Designing a minibinder against CheW from Synechococcus elongatus

Target CheW sequence: MNSSLSFELTNTGAADQTTQSFLKLRLSDTTIAVIPTVEAQEVVMVTHQQLTLMPNMPGTILGLLNHRNRVIWVIDLPQLLGLPMLMLDLRQYAVVVIQVAGQLLGLAIQQIEGLSRLNPSDIQSPVGSVDASLVPFLRGCYLQDQELLLVLDAAAIAHAKSLQPHAI

Starting binder sequence, 79 residues: MSLLEEFARRVDEIDRRGGSQEDLGNAAEDYVIRAAADTSSPEEIRRYVEQYRERQPDPTIRGLRDALQFLIRLFGRFQ

Predicted structure:
């Protein structure tokens, strides 16, 4: 009786308390976002001169990165979210490679701030907690140690109207 | 068809037939001239074109085809 109940509670507790690893992305001096680490295919340090530029693109599209024989669009994630754009004259910036609809996309950010384990059930609605313009790009937000983390919606980011090419 | 869609179609054709960097450079030149003629200097236009002639070997041509089609399909899904 007691050993059976103990086993079930232990097993249930482990299944119900699955934390998940998230990658912390510095978007600005005041803004940190997160994505599940499993969604980050790779993080690449890039100088802007490594990008192949294309004319007549929205400013949020920085260019193309040829990495490991794949050509990947790189976007200015802070700019897409309405934050100050990246300072491209810096020595390097980070590009987080994600997969959306079977294709790769590079998210340019200031820097990686490390990993954090978060409980996905504690992700809350961003409505009322963040600027309304951010809400369409977020799965939610997460309060950790007095720090509000923006949980990104990768699919929403990939479909953002600010990425729409000109002359459409 | 938009200029970007036309460029993407030409890059797809080049990839399928096993075309050269020169073929890509010609397609890119046509795109750049039409897309940037009023906003870019002759020197900037040459720089754009040379990116594709010098930095886009096989399989980069296929990669460019895939990248262009991806961007176009993303925005076509909401039409």
């Amino acid at each position: 009786m007691n050993s059976s109940l103990s086993f079930e509670l232990t097993n249930t507790g482990a299944a119900d308390q699955t934390t998940q690893s998230f990658l912390k992305l510095r978007l600005s001096d005041t803004t940190i976002a997160v994505i599940p680490t499993v969604e980050a295919q790779e993080v690449v340090m890039v100088t802007h001169q490594q990008l192949t530029l294309m004319p007549n693109m929205p400013g949020t599209i920085l260019g193309l990165l040829n990495h490991r024989n794949r050509v990947i669009w790189v976007i200015d994630l802070p700019q897409l979210l309405g934050l100050p754009m990246l300072m491209l004259d810096l020595r390097q910036y980070a590009v987080v490679v994600i997969q959306v609809a079977g294709q790769l996309l590079g998210l340019a950010i200031q820097q990686i701030e490390g990993l954090s384990r978060l409980n996905p059930s504690d992700i809350q609605s961003p409505v009322g907690s963040v600027d309304a313009s951010l809400v369409p790009f977020l799965r939610g937000c997460y309060l950790q140690d007095q720090e509000l983390l923006l949980v990104l919606d990768a699919a929403a980011i990939a479909h953002a109207k600010s990425l729409q090419p000109h002359a459409i | 068809m938009s200029l970007l869609e036309e460029f993407a179609r030409r890059v797809d054709e080049i990839d399928r037939r096993g075309g050269s960097q020169e073929d890509l450079g010609n397609a890119a030149e046509d795109y750049v001239i039409r897309a940037a003629a009023d906003t870019s200097s002759p020197e900037e236009i040459r720089r754009y074109v040379e990116q594709y002639r010098e930095r886009q070997p096989d399989p980069t041509i296929r990669g460019l085809r895939d990248a262009l089609q991806f961007l176009i399909r993303l925005f076509g899904r909401f039409q």

The site on CheW combines a loop carrying Thr52, Leu53, Met54 and Pro55, a hydrophobic strand surface at Val71 and Trp73, and a C-terminal stretch from Ala158 to Pro165. Binder helices 2 and 3 meet the loop, while helix 4 covers the other two regions. All structures and outcomes here come from computation, not from measurements of affinity.

Each variant is built on and compared with the parent, the best design so far. Residues belong to the binder unless assigned to the target, CheW.

V32I+R55N+P59I is predicted to strengthen binding. Ile32 rests on target Pro55 as valine did. Asn55 replaces a loosely placed arginine and hydrogen-bonds to target Thr52, and position 59 moves from target Asn69 to that same threonine. A closer fit around Thr52 may explain the gain, though no single mutation can be credited. This variant becomes the parent.

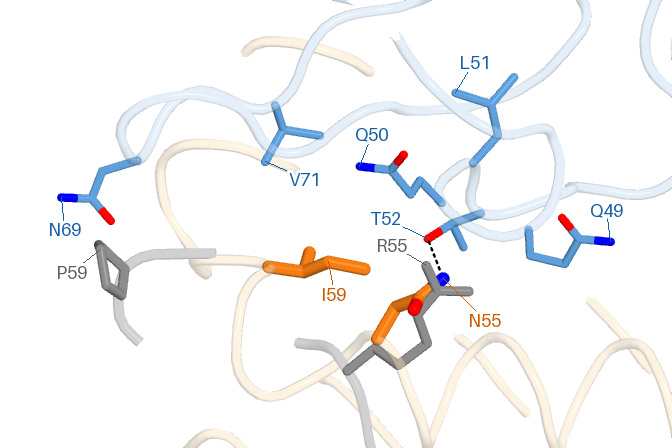
R55N and P59I near target Thr52 and Asn69, with old side chains gray, new ones orange and target residues blue. The close-ups each come from a single predicted structure, whose polar contacts are dashed; the text goes by what most predictions agree on, which may be fewer bonds.

Y48W comes out behind in the prediction. Tyr48 spans target Leu53, Met54 and Pro55, whereas tryptophan keeps only the proline. The larger ring probably follows this loop less closely, and tyrosine stays.

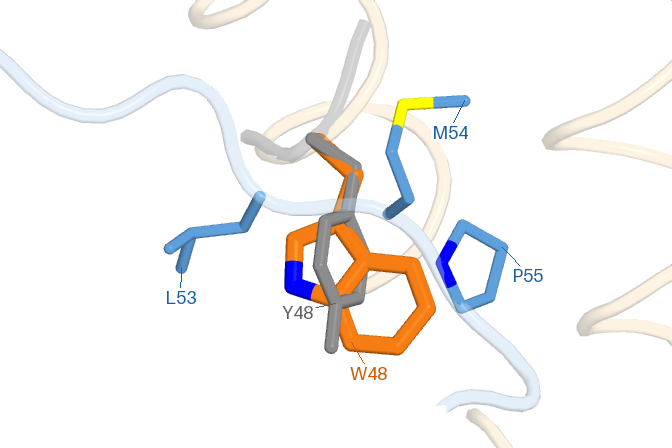
Y48W beside target Leu53, Met54 and Pro55.

Y31T+L71A+L74V is computed to be strongly unfavorable, and the binder can no longer be placed reliably. In the parent, Tyr31 lies against target Met54 and Pro55 and hydrogen-bonds to the proline's backbone. Leu71 meets target Met57, Ile61 and Trp73, while Leu74 only grazes CheW. All three side chains shrink, so their effects cannot be separated here.

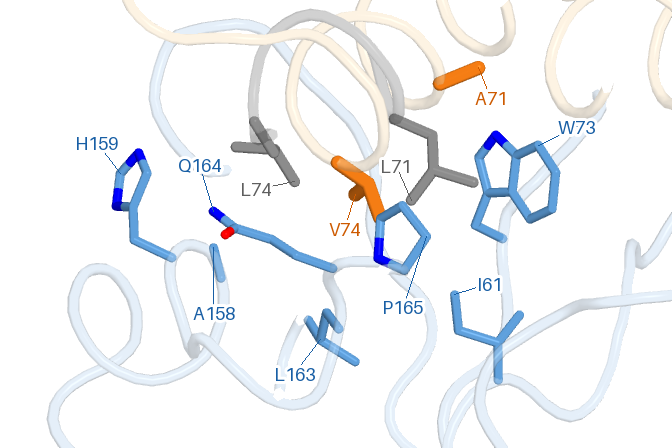
L71A and L74V with target Ile61, Trp73 and His159.

R77K leaves predicted binding about unchanged. Arg77 rests against and hydrogen-bonds to target His159, which lysine scarcely reaches. That interaction seems to contribute little, and the parent is kept.

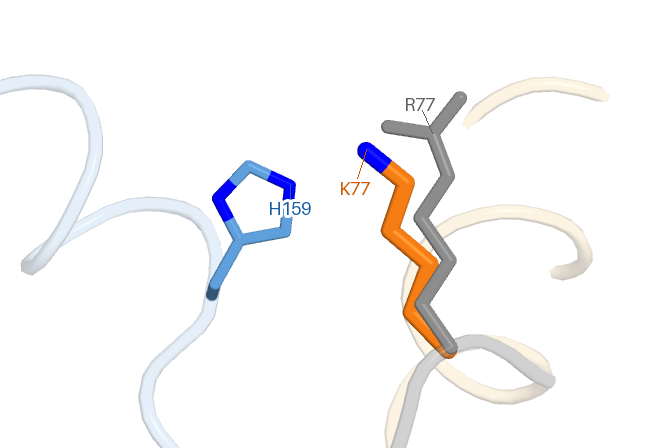
R77K next to target His159.

For A67Y, the predicted effect is strongly negative, and no dependable binding arrangement emerges. Ala67 sits against target Val71, close enough for its backbone to hydrogen-bond to target Trp73. So close an approach probably leaves no room for a ring.

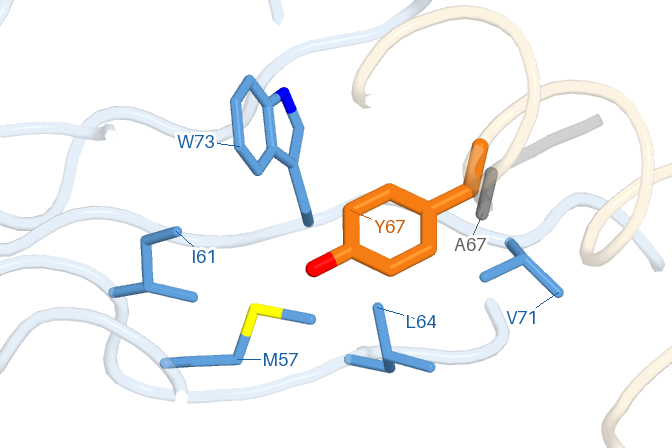
A67Y among target Ile61, Val71 and Trp73.

A35G+D66N+A67F is predicted to diminish binding sharply, again leaving the binder's placement uncertain. Ala35 and Asp66 have only marginal contacts in the parent. Another ring at position 67 is a likely cause, although glycine could also loosen helix 2.

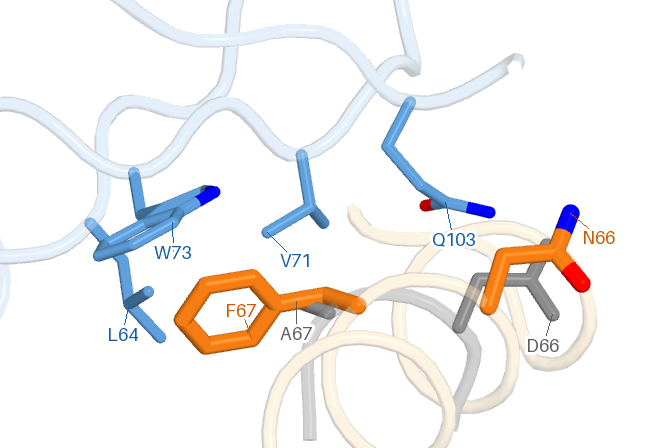
A67F and D66N with target Val71, Trp73 and Gln103.

I59L+L71G+R77L comes out about level in the prediction and is not carried forward. Leu59 keeps target Thr52 and adds target Val71. Gly71 gives up nearly all of leucine's hydrophobic contact, and Leu77 loses target His159. Meanwhile Phe75 gains target Trp73 and Leu4 gains target Met57. These additions may compensate, or Leu71 may matter less than its contacts suggest.

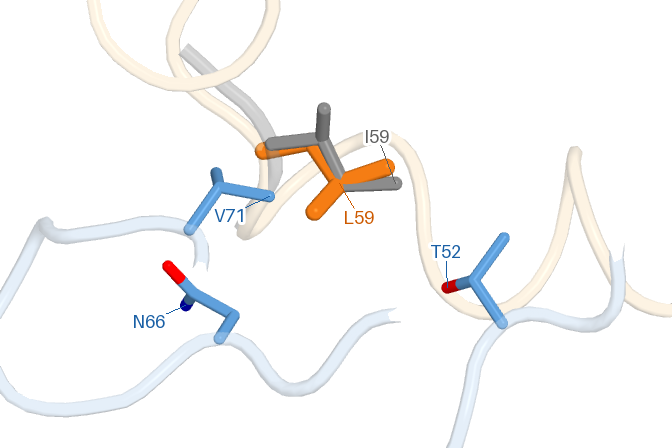
I59L near target Thr52, Asn66 and Val71.

L64I is computed to be roughly neutral, so the parent stands. Both isomers merely brush target Leu64 and Val71, which may be why the branching makes little difference.

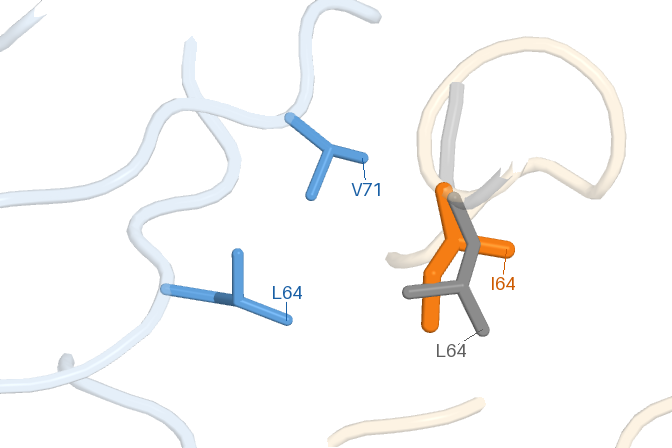
Binder mutation L64I opposite target Leu64 and Val71.

Y52F is predicted to boost binding. The ring still lies on target Thr52 without its hydroxyl. Nearby, Gln51 gains a hydrogen bond to the backbone of target Leu51, while Ile59 loses target Thr52 and Phe78 loses target His159. Removing the hydroxyl may let helix 3 settle better against the loop. This variant becomes the parent.

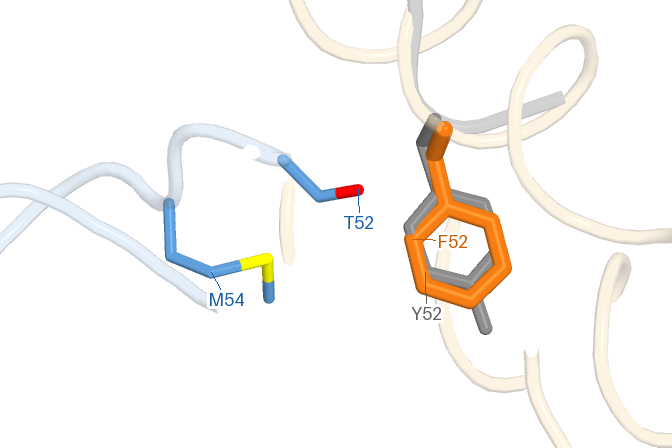
Y52F beside target Thr52 and Met54.

A35I falls far behind in the prediction. Alanine lightly touches target Pro55 and Asn56, whereas isoleucine presses on the proline and forms a backbone hydrogen bond to the asparagine. The binder shifts, and despite new contacts from Ile32 and Asn55, Tyr31 loses both its packing and its hydrogen bond. The added bulk appears to displace a more valuable interaction.

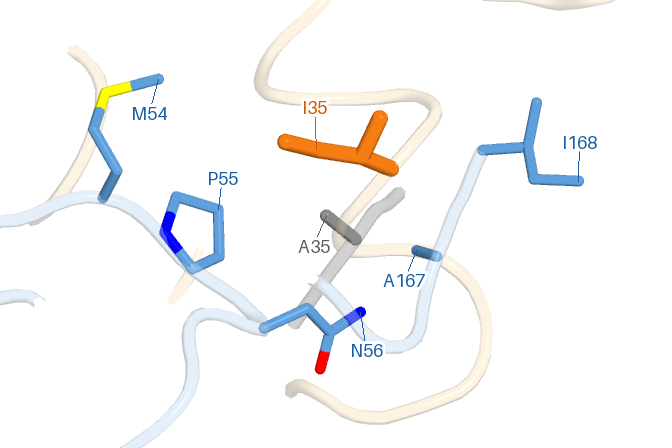
A35I with target Met54, Pro55 and Asn56.

Y48W, now on the Phe52 parent, is again predicted to weaken binding. Tryptophan once more keeps target Pro55 but loses target Leu53 and Met54, supporting the idea that tyrosine's shape fits better.

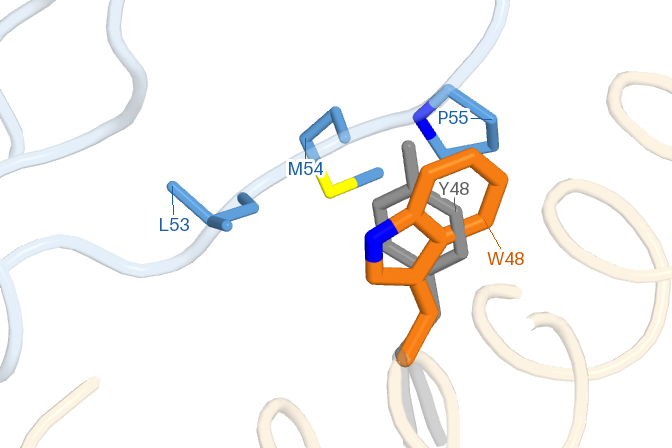
Y48W near target Leu53, Met54 and Pro55.

The predicted effect of A35P+Q51L+F75Y is strongly negative, with no trustworthy model of the complex. Leucine cannot reproduce the side-chain hydrogen bonds from Gln51 to the backbone of target Leu51 and Leu53. Proline may disrupt helix 2, and Tyr75 adds a hydroxyl where Phe75 meets a largely nonpolar patch. Any of these could contribute.

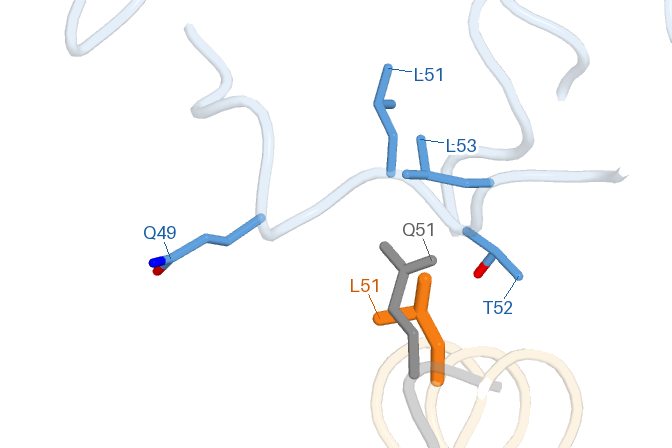
Q51L alongside target Leu51, Thr52 and Leu53.

F52L+L74I+F78Y is computed to be highly unfavorable. Leu52 hardly reaches target Thr52, where phenylalanine rests. Ile74 contacts target His159 but lacks the backbone hydrogen bond from Leu74 to target Gln164. Phe78 also meets that glutamine, whereas Tyr78 finds no consistent partner. The cost may come from either end of the interface, or both.

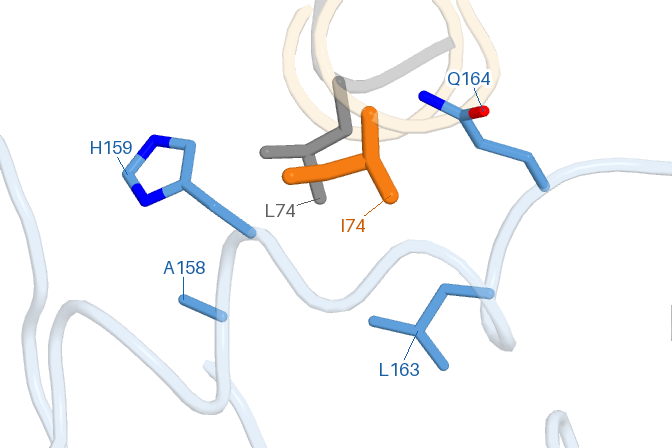
L74I near target His159 and Gln164.

Y31V is predicted to weaken binding greatly, and the binder's position becomes uncertain. Valine has neither the ring that covers target Met54 and Pro55 nor a hydroxyl for the backbone there. This single mutation shows how much the prediction depends on Tyr31, whose loss could also explain the earlier variant containing Y31T.

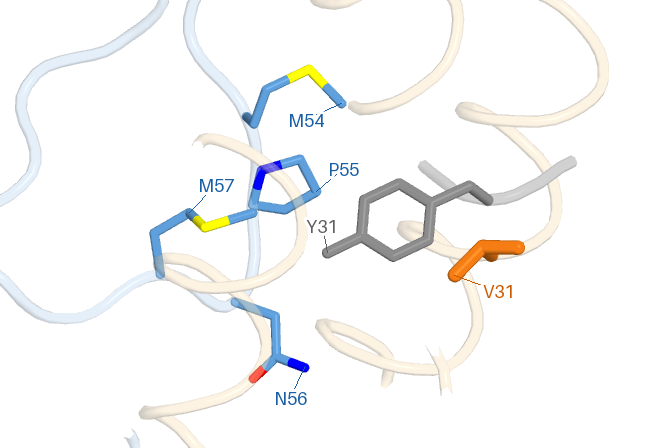
Y31V, overlaid on the parent's pose, with target Met54 and Pro55.

A36V+D66N+F75L comes out behind in the prediction. Val36 keeps alanine's contact with target Pro55, and Asn66 loses only a faint touch on target Gln103. Leu75 retains target Leu163, Gln164 and Pro165 but misses target Pro58 and Ile61, which phenylalanine reaches. That shorter reach is a plausible cause, though Leu74 also loses its hydrogen bond.

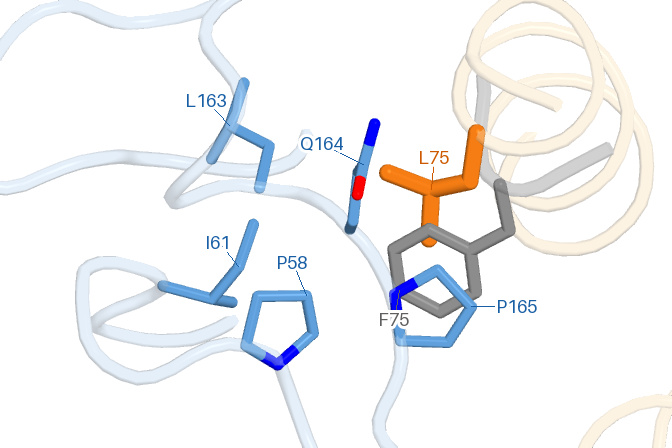
F75L among target Pro58, Ile61, Leu163 and Pro165.

I32V+F52M+L64I is predicted to diminish binding greatly. Val32 still meets target Pro55 and position 64 remains peripheral, but Met52 only skims target Thr52. Asp58, Leu74 and Phe75 also lose contacts. Since L64I alone was neutral on an earlier parent, and the variant containing F52L also fared poorly, losing the ring at position 52 is the likeliest explanation, although it is never tested alone.

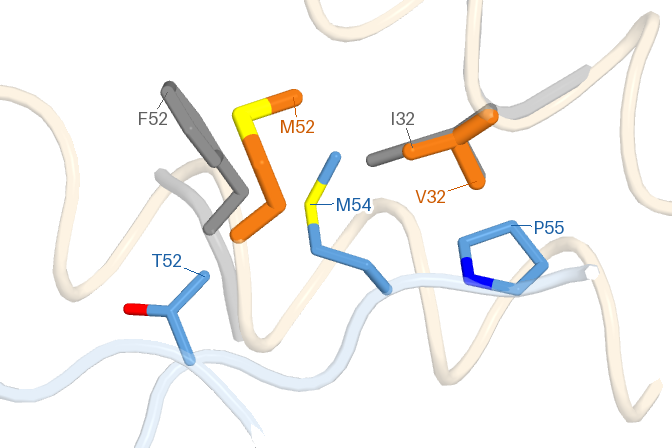
I32V and F52M with target Thr52, Met54 and Pro55.

The best design overall carries V32I+Y52F+R55N+P59I. It comes out far ahead of the start in the prediction, with a confidently modelled interface.

Final binder sequence: MSLLEEFARRVDEIDRRGGSQEDLGNAAEDYIIRAAADTSSPEEIRRYVEQFRENQPDITIRGLRDALQFLIRLFGRFQ

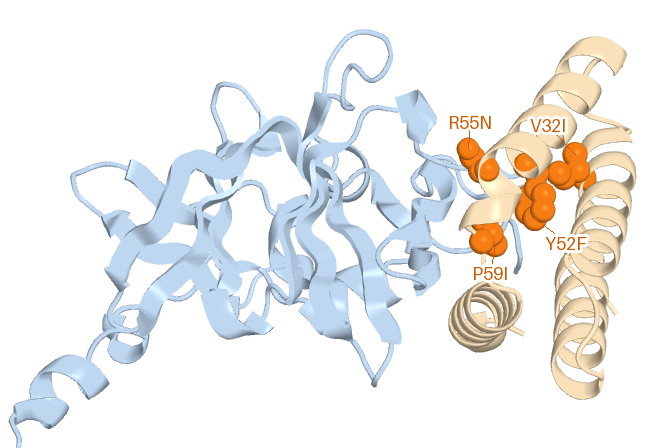
The final complex, with CheW pale blue, the binder pale orange and side chains that differ from the start as orange spheres.

The predictions favor a binder that wraps the CheW loop from Leu51 to Pro55 in aromatic rings and hydrogen-bonds to its backbone. Tyr31 does both, and Tyr48 fits better than tryptophan. At position 52, phenylalanine is preferred to tyrosine and apparently to leucine or methionine. Gln51 and Asn55 supply polar partners and Ile32 and Ile59 add packing, though these are tested only in combination. On helix 4, the predictions favor a small Ala67 against target Val71 and Trp73, and probably a nonpolar ring at position 75 bridging target Pro58 and Ile61 to the C-terminal stretch.

Positions 64 and 77 tolerate conservative changes, and position 71 accepts glycine in one combination. The changes to avoid are added bulk at positions 35 and 67, a larger ring at 48, and removal of the rings at 31 and probably 52 and 75.